# Mutating a minibinder against a mitochondrial import inner membrane translocase subunit

Target sequence: MDKFDEGTKKELGDFLEQEQAKARLQSSVHQYTDMCWTKCITGSVSTRFSRGEESCLVNCVDRFLDASLFIVNKLQSQRDASQ

Starting binder sequence: SSAEEVFNKLRSDSEFREKLEKALKGDSEAFEEAVKMFAEQVGMTLEELLELLENVDPDDEESLEIVEMFPAFQAMYIKENIKHKYEEAKEENQ

The target was a mitochondrial import inner membrane translocase subunit from Agaricomycetes incertae sedis, possibly just one domain of it. The site was mostly helical and largely hydrophobic, including target L25, V29, L57, V61, F64, L65, L69 and V72. It also took in the target's charged K22, R24 and R79 and a loop spanning V45 to F49.

The 94-residue minibinder met this surface mainly through helix 5, with help from helices 3 and 4 and a loop. All structures and binding outcomes here were computed, not measured.

## I82Y/K85Y

With I82Y/K85Y, the binder's predicted affinity for the target fell. In the starting design, these helix 5 residues had hydrophobic partners: I82 rested on target F49 and L57, and K85 lay against target W37. The mutant could not be placed on the target with confidence. The tyrosine rings may have crowded the interface, though neither was tested alone. The starting design remained the running best.

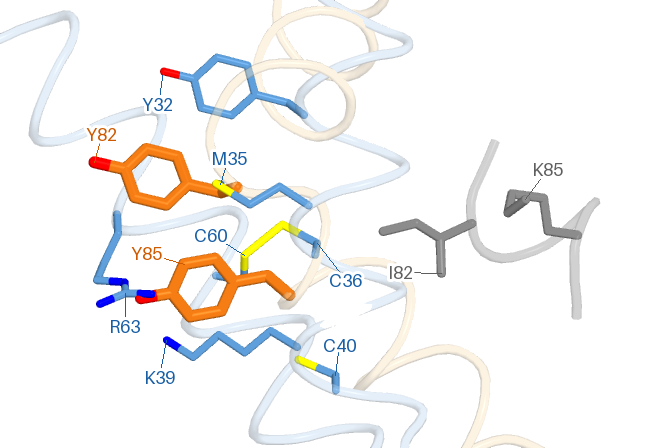
I82Y/K85Y laid onto the earlier pose, with old side chains in gray, new ones in orange and target residues, including Y32, C36 and C60, in blue. Here and below, any dashes link polar atoms that lie close in one sampled model; the text follows the consensus of the predictions, so the two can differ.

## K79M

K79M was expected to improve binding greatly. On helix 5, K79 had made no lasting contact with the target, whereas M79 settled against target L57, V58 and V61. Methionine is long and flexible like lysine but uncharged, which probably suited this greasy patch. Elsewhere, binder K83 picked up target F49, and binder L64 lost its packing with target Q76. This design became the running best.

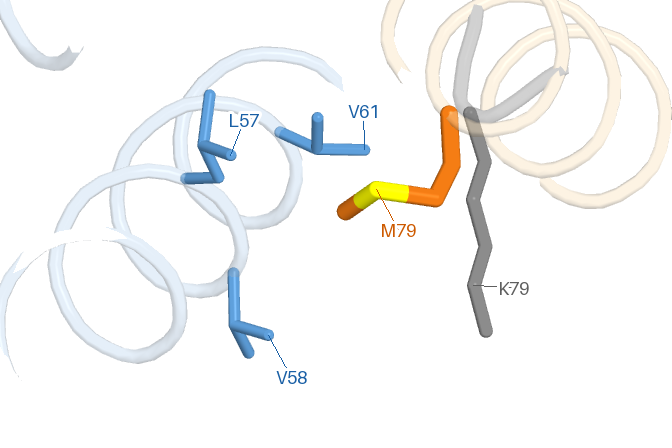
K79M with target L57, V58 and V61.

## S28P

Our model estimated that S28P left binding about the same. Serine and proline alike only grazed target Q26 from helix 3, so there was apparently little to gain or lose. Binder Q74 added a contact with target V29 without clear benefit, and the mutation was not kept.

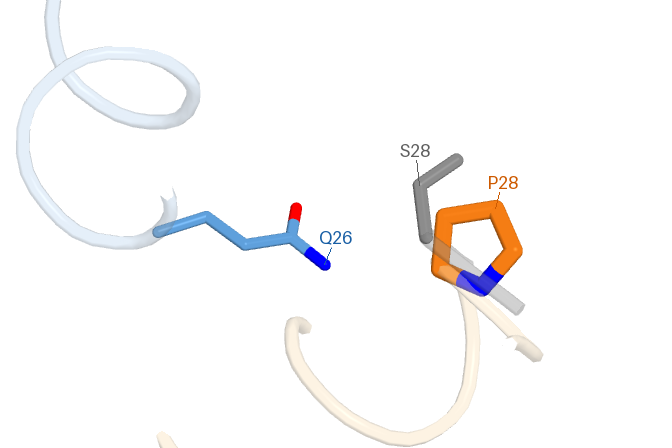
S28P beside target Q26.

## E54Q

When E54Q was applied, predicted binding persisted roughly unchanged. On helix 4, E54 had touched target A21 and formed a salt bridge with target R24. Glutamine, similar in shape but neutral, kept the packing and gave up the bridge, suggesting that this charge pair contributed little. The running best retained E54.

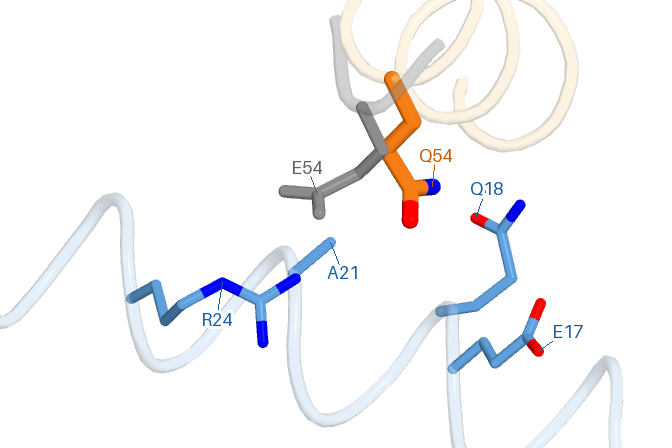
E54Q with target E17, Q18, A21 and R24.

## E68D/A89D

E68D/A89D was predicted to strongly disfavor complex formation. On helix 5, E68 had lain across target L69 and V72 and hydrogen-bonded to target Q76, while A89 sat against target V45. No reliable pose emerged for the mutant. Aspartate may have been too short at position 68, or too polar beside a valine at position 89, but the two effects could not be separated. Both mutations were dropped.

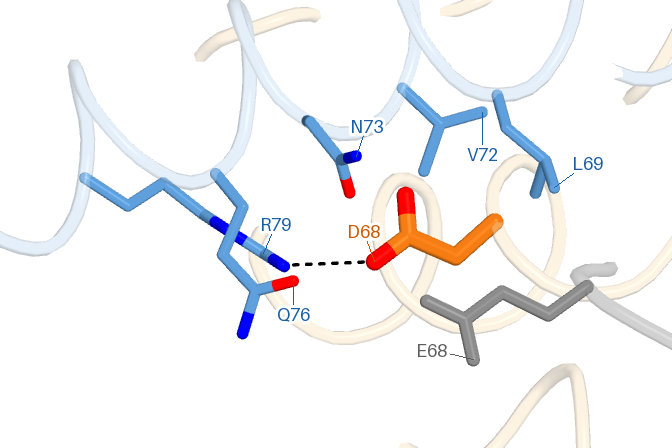
E68D with target L69, V72, N73, Q76 and R79.

## L50F

With L50F in place, modelled binding fell sharply. L50, on helix 4, had nestled among target Q18, A21 and K22, and with phenylalanine the binder's placement became uncertain. Both side chains are hydrophobic, so shape was the likelier problem: a rigid ring may not fit where two helices pack closely. The leucine stayed.

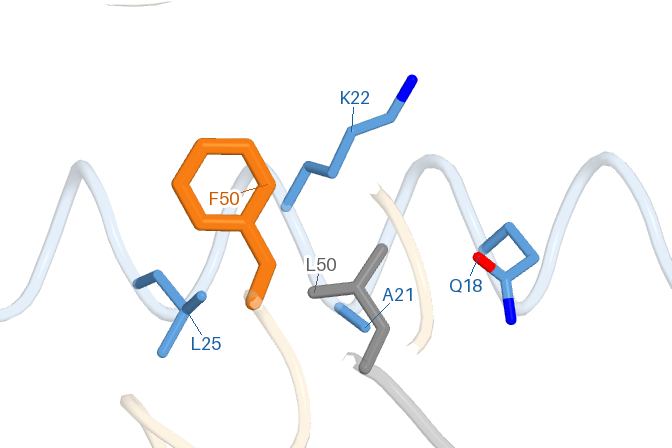
L50F laid onto the earlier pose, near target Q18, A21, K22 and L25.

## K90E

With K90E, computed affinity dropped. Near the end of helix 5, K90 had stretched along target loop residues V45, S46 and T47 and hydrogen-bonded to the T47 backbone. E90 still met S46 and T47 but lost V45 and the bond. Unlike lysine, glutamate cannot normally donate a hydrogen bond from its side chain, which may explain the decline. Binder L64 regained target Q76, but the design was set aside.

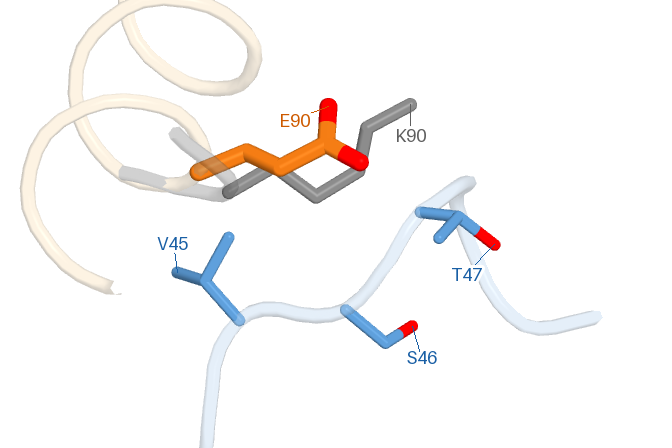
K90E alongside target V45, S46 and T47.

## L64E

L64E was expected to weaken binding severely. From helix 5, L64 had only brushed target V72, Q76 and R79, yet the mutant had no dependable bound arrangement. Such light contacts do not explain the loss. Perhaps the leucine supported the binder's own packing in a way a charged residue could not. It was retained.

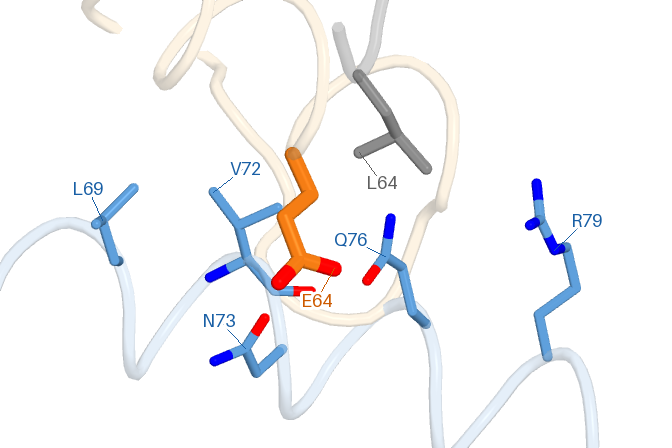
L64E laid onto the earlier pose, with target residues including V72, Q76 and R79.

## E54K

Our model estimated that E54K greatly diminished binding. E54 had contacted target A21 and paired with target R24, but the lysine version found no convincing pose. Since glutamine had been tolerated here, losing the salt bridge was probably not the cause. Repulsion between the new positive charge and R24 would fit both results. The running best was unchanged.

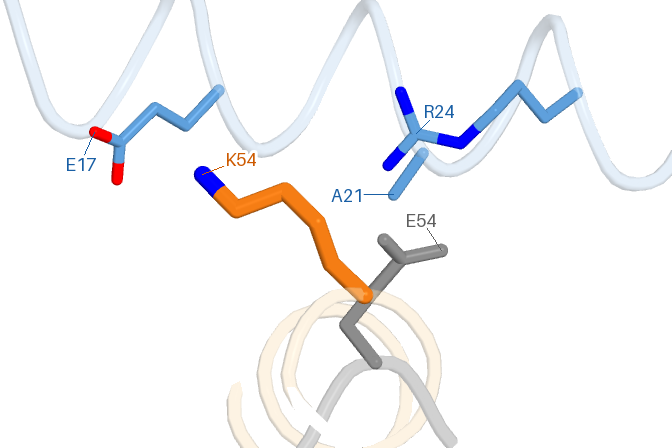
E54K with target E17, A21 and R24.

## Y77N/I78M

When Y77N/I78M was applied, the predicted hold on the target weakened drastically. In the middle of helix 5, Y77 had covered target V29, and I78 had fitted among target V29, Y32 and F64. The mutant's position was unresolved. Asparagine removes an aromatic surface and methionine replaces a compact branched shape with a flexible one, so either could have loosened this hydrophobic cluster. Neither was carried forward.

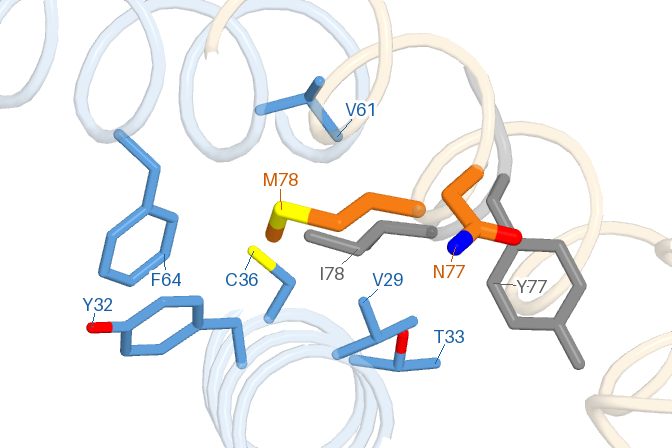
Y77N/I78M with target residues including V29, Y32 and F64.

## L53A

L53A likely disfavored complex formation, by a wide margin in the prediction. On helix 4, L53 had made only glancing contact with target L25, but the alanine design could not be positioned reliably. That contact alone hardly accounts for the result; shrinking the leucine may have left a cavity within the binder. L53 stayed.

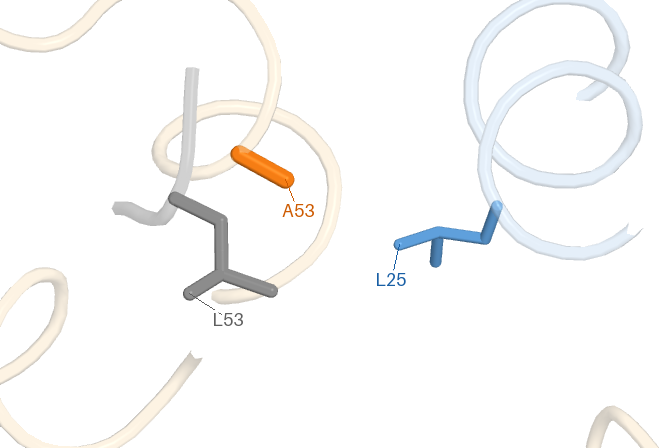
L53A beside target L25.

## A75F/K90S

With A75F/K90S in place, computed binding fell steeply. On helix 5, A75 had skimmed target V61 and F64, and K90 had held the target loop from V45 to T47. The pair yielded no trustworthy complex. Phenylalanine may have been too bulky and serine too short to reach the loop, but the blame could not be assigned to either. Both were discarded.

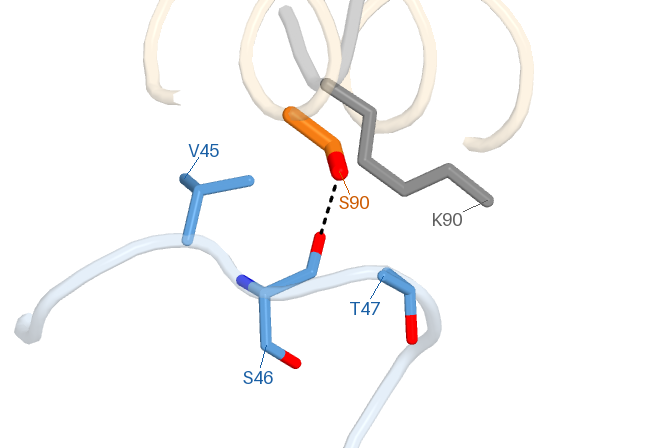
K90S with target V45, S46 and T47.

## S63A

With S63A, predicted affinity declined. Neither serine nor alanine at this helix 5 position touched the target consistently, so the contacts offer no explanation. The running best still carried K79M alone.

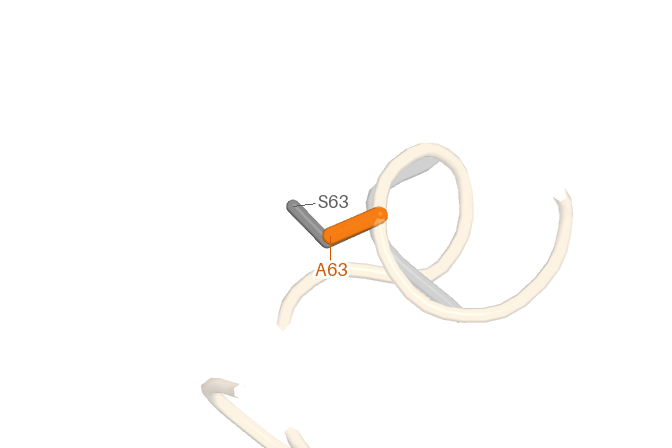
S63A, with no target residue close enough to draw.

## N81Q

N81Q was expected to improve binding. On helix 5, N81 had leaned on target T33, which the longer glutamine only just touched. Elsewhere, binder F31 and Q74 both gained target V29, while binder K90 lost target V45 and S46. The local contact does not explain the gain, which may have come from a small shift that tightened packing around V29. N81Q joined K79M in the running best.

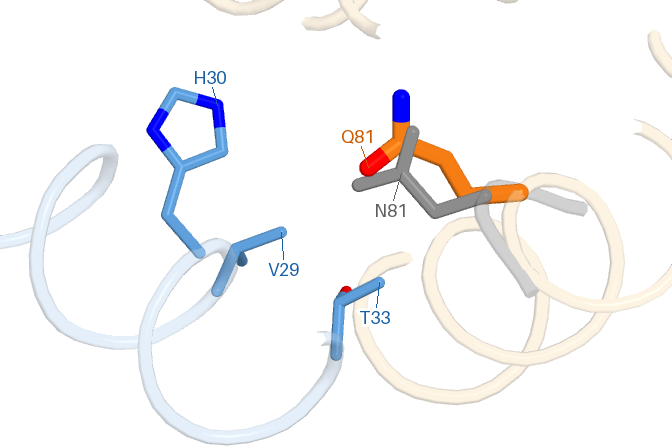
N81Q with target V29, H30 and T33.

## S28W

Our model estimated that S28W cut binding sharply. S28 had sat just within reach of target Q26, and tryptophan left the binding mode in doubt. Compact proline had been tolerated at this helix 3 position, so the large ring system probably lacked room. The serine was kept.

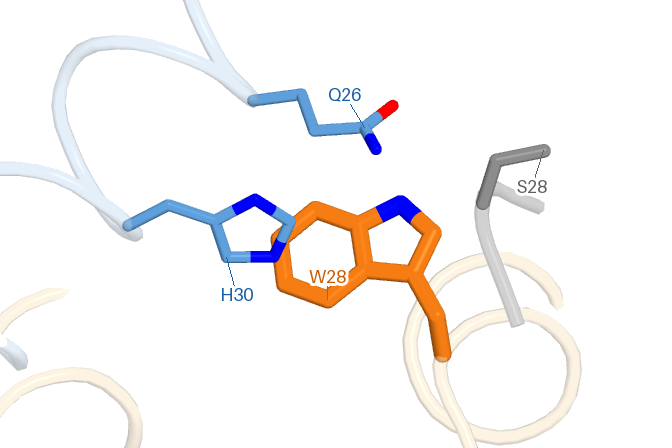
S28W laid onto the earlier pose, near target Q26 and H30.

## A72Y

When A72Y was applied, modelled binding strengthened. On helix 5, A72 had scarcely reached target L65, whereas Y72 lay against both L65 and L69. The ring plausibly covered hydrophobic surface that alanine had left open. Binder P71 also gained target L69, binder A75 gained target L65, and binder Q81 formed a hydrogen bond with target H30. A72Y was added to the running best.

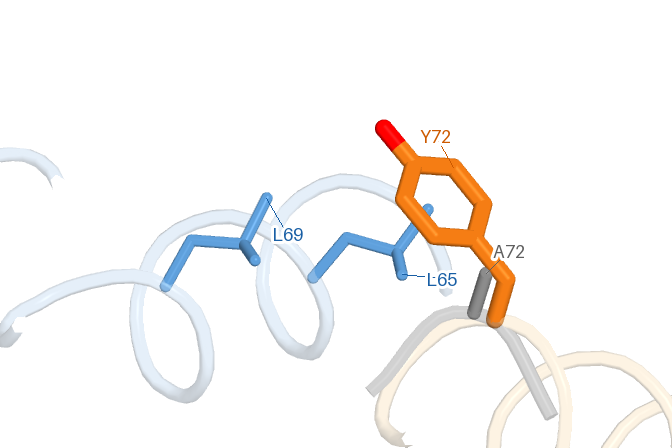
A72Y with target L65 and L69.

## D13N/E68K

D13N/E68K likely favored complex formation, according to the prediction. Binder position 13, in a loop, had no stable target contact before or after. On helix 5, E68 had by now been packing only against target V72. K68 spanned target L69 and V72 and hydrogen-bonded to target N73 and Q76, and binder L64 recovered its contact with Q76.

Lysine can lay its carbon chain over hydrophobic residues while its amine reaches polar ones. That makes E68K the more plausible contributor, although it was never tested alone. Both mutations were kept.

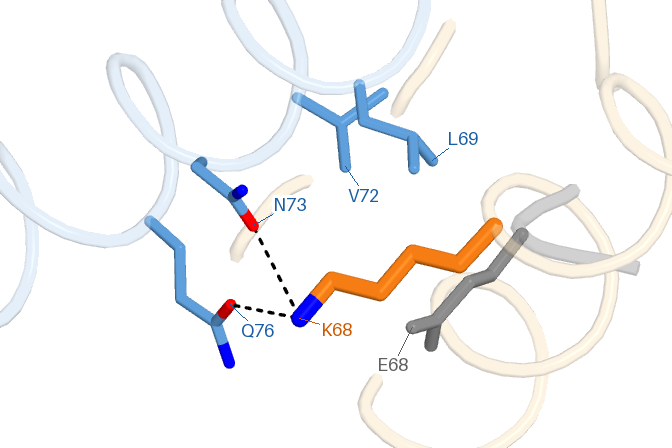
E68K with target L69, V72, N73 and Q76.

## D13N/E68K/A72Y/K79M/N81Q together

The best design overall: SSAEEVFNKLRSNSEFREKLEKALKGDSEAFEEAVKMFAEQVGMTLEELLELLENVDPDDEESLEIVKMFPYFQAMYIMEQIKHKYEEAKEENQ

It was predicted to bind far better than the starting design, and its interface was modelled with confidence.

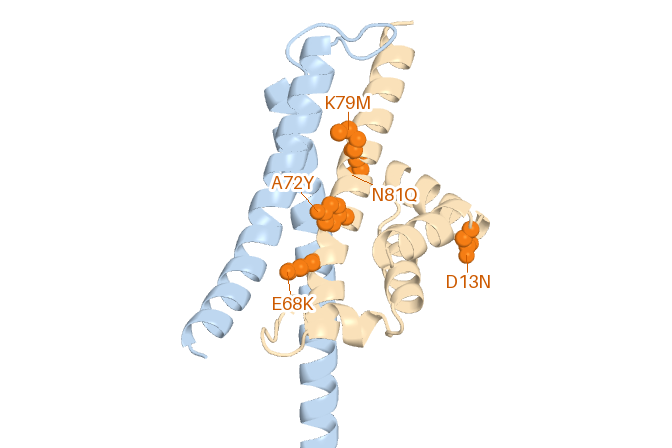
The whole final complex, with the target in pale blue, the binder in pale orange and the mutated side chains as orange spheres.

## What this target wants from a binder

The predictions favored a long helix 5 that covers the target's hydrophobic surface. The clearest gains came from methionine at binder position 79, against target L57 and V61, and tyrosine at 72, over target L65 and L69. The best design also kept binder Y77 and I78 around target V29, and binder I82 and Y86 against target W37 and F49, though none of these was tested individually.

Long polar side chains were favored where hydrogen bonds were available: glutamine at binder position 81 for target H30 and T33, lysine at 90 for the backbone of target T47, and probably lysine at 68 for target N73 and Q76. Binder position 54, facing target R24, accepted glutamate or glutamine.

The predictions argued against a positive charge at binder position 54, bulky rings at 28 and 50, and glutamate at 90. They also favored keeping binder L53, S63 and L64, a reminder that a residue with little or no target contact is not necessarily free to change.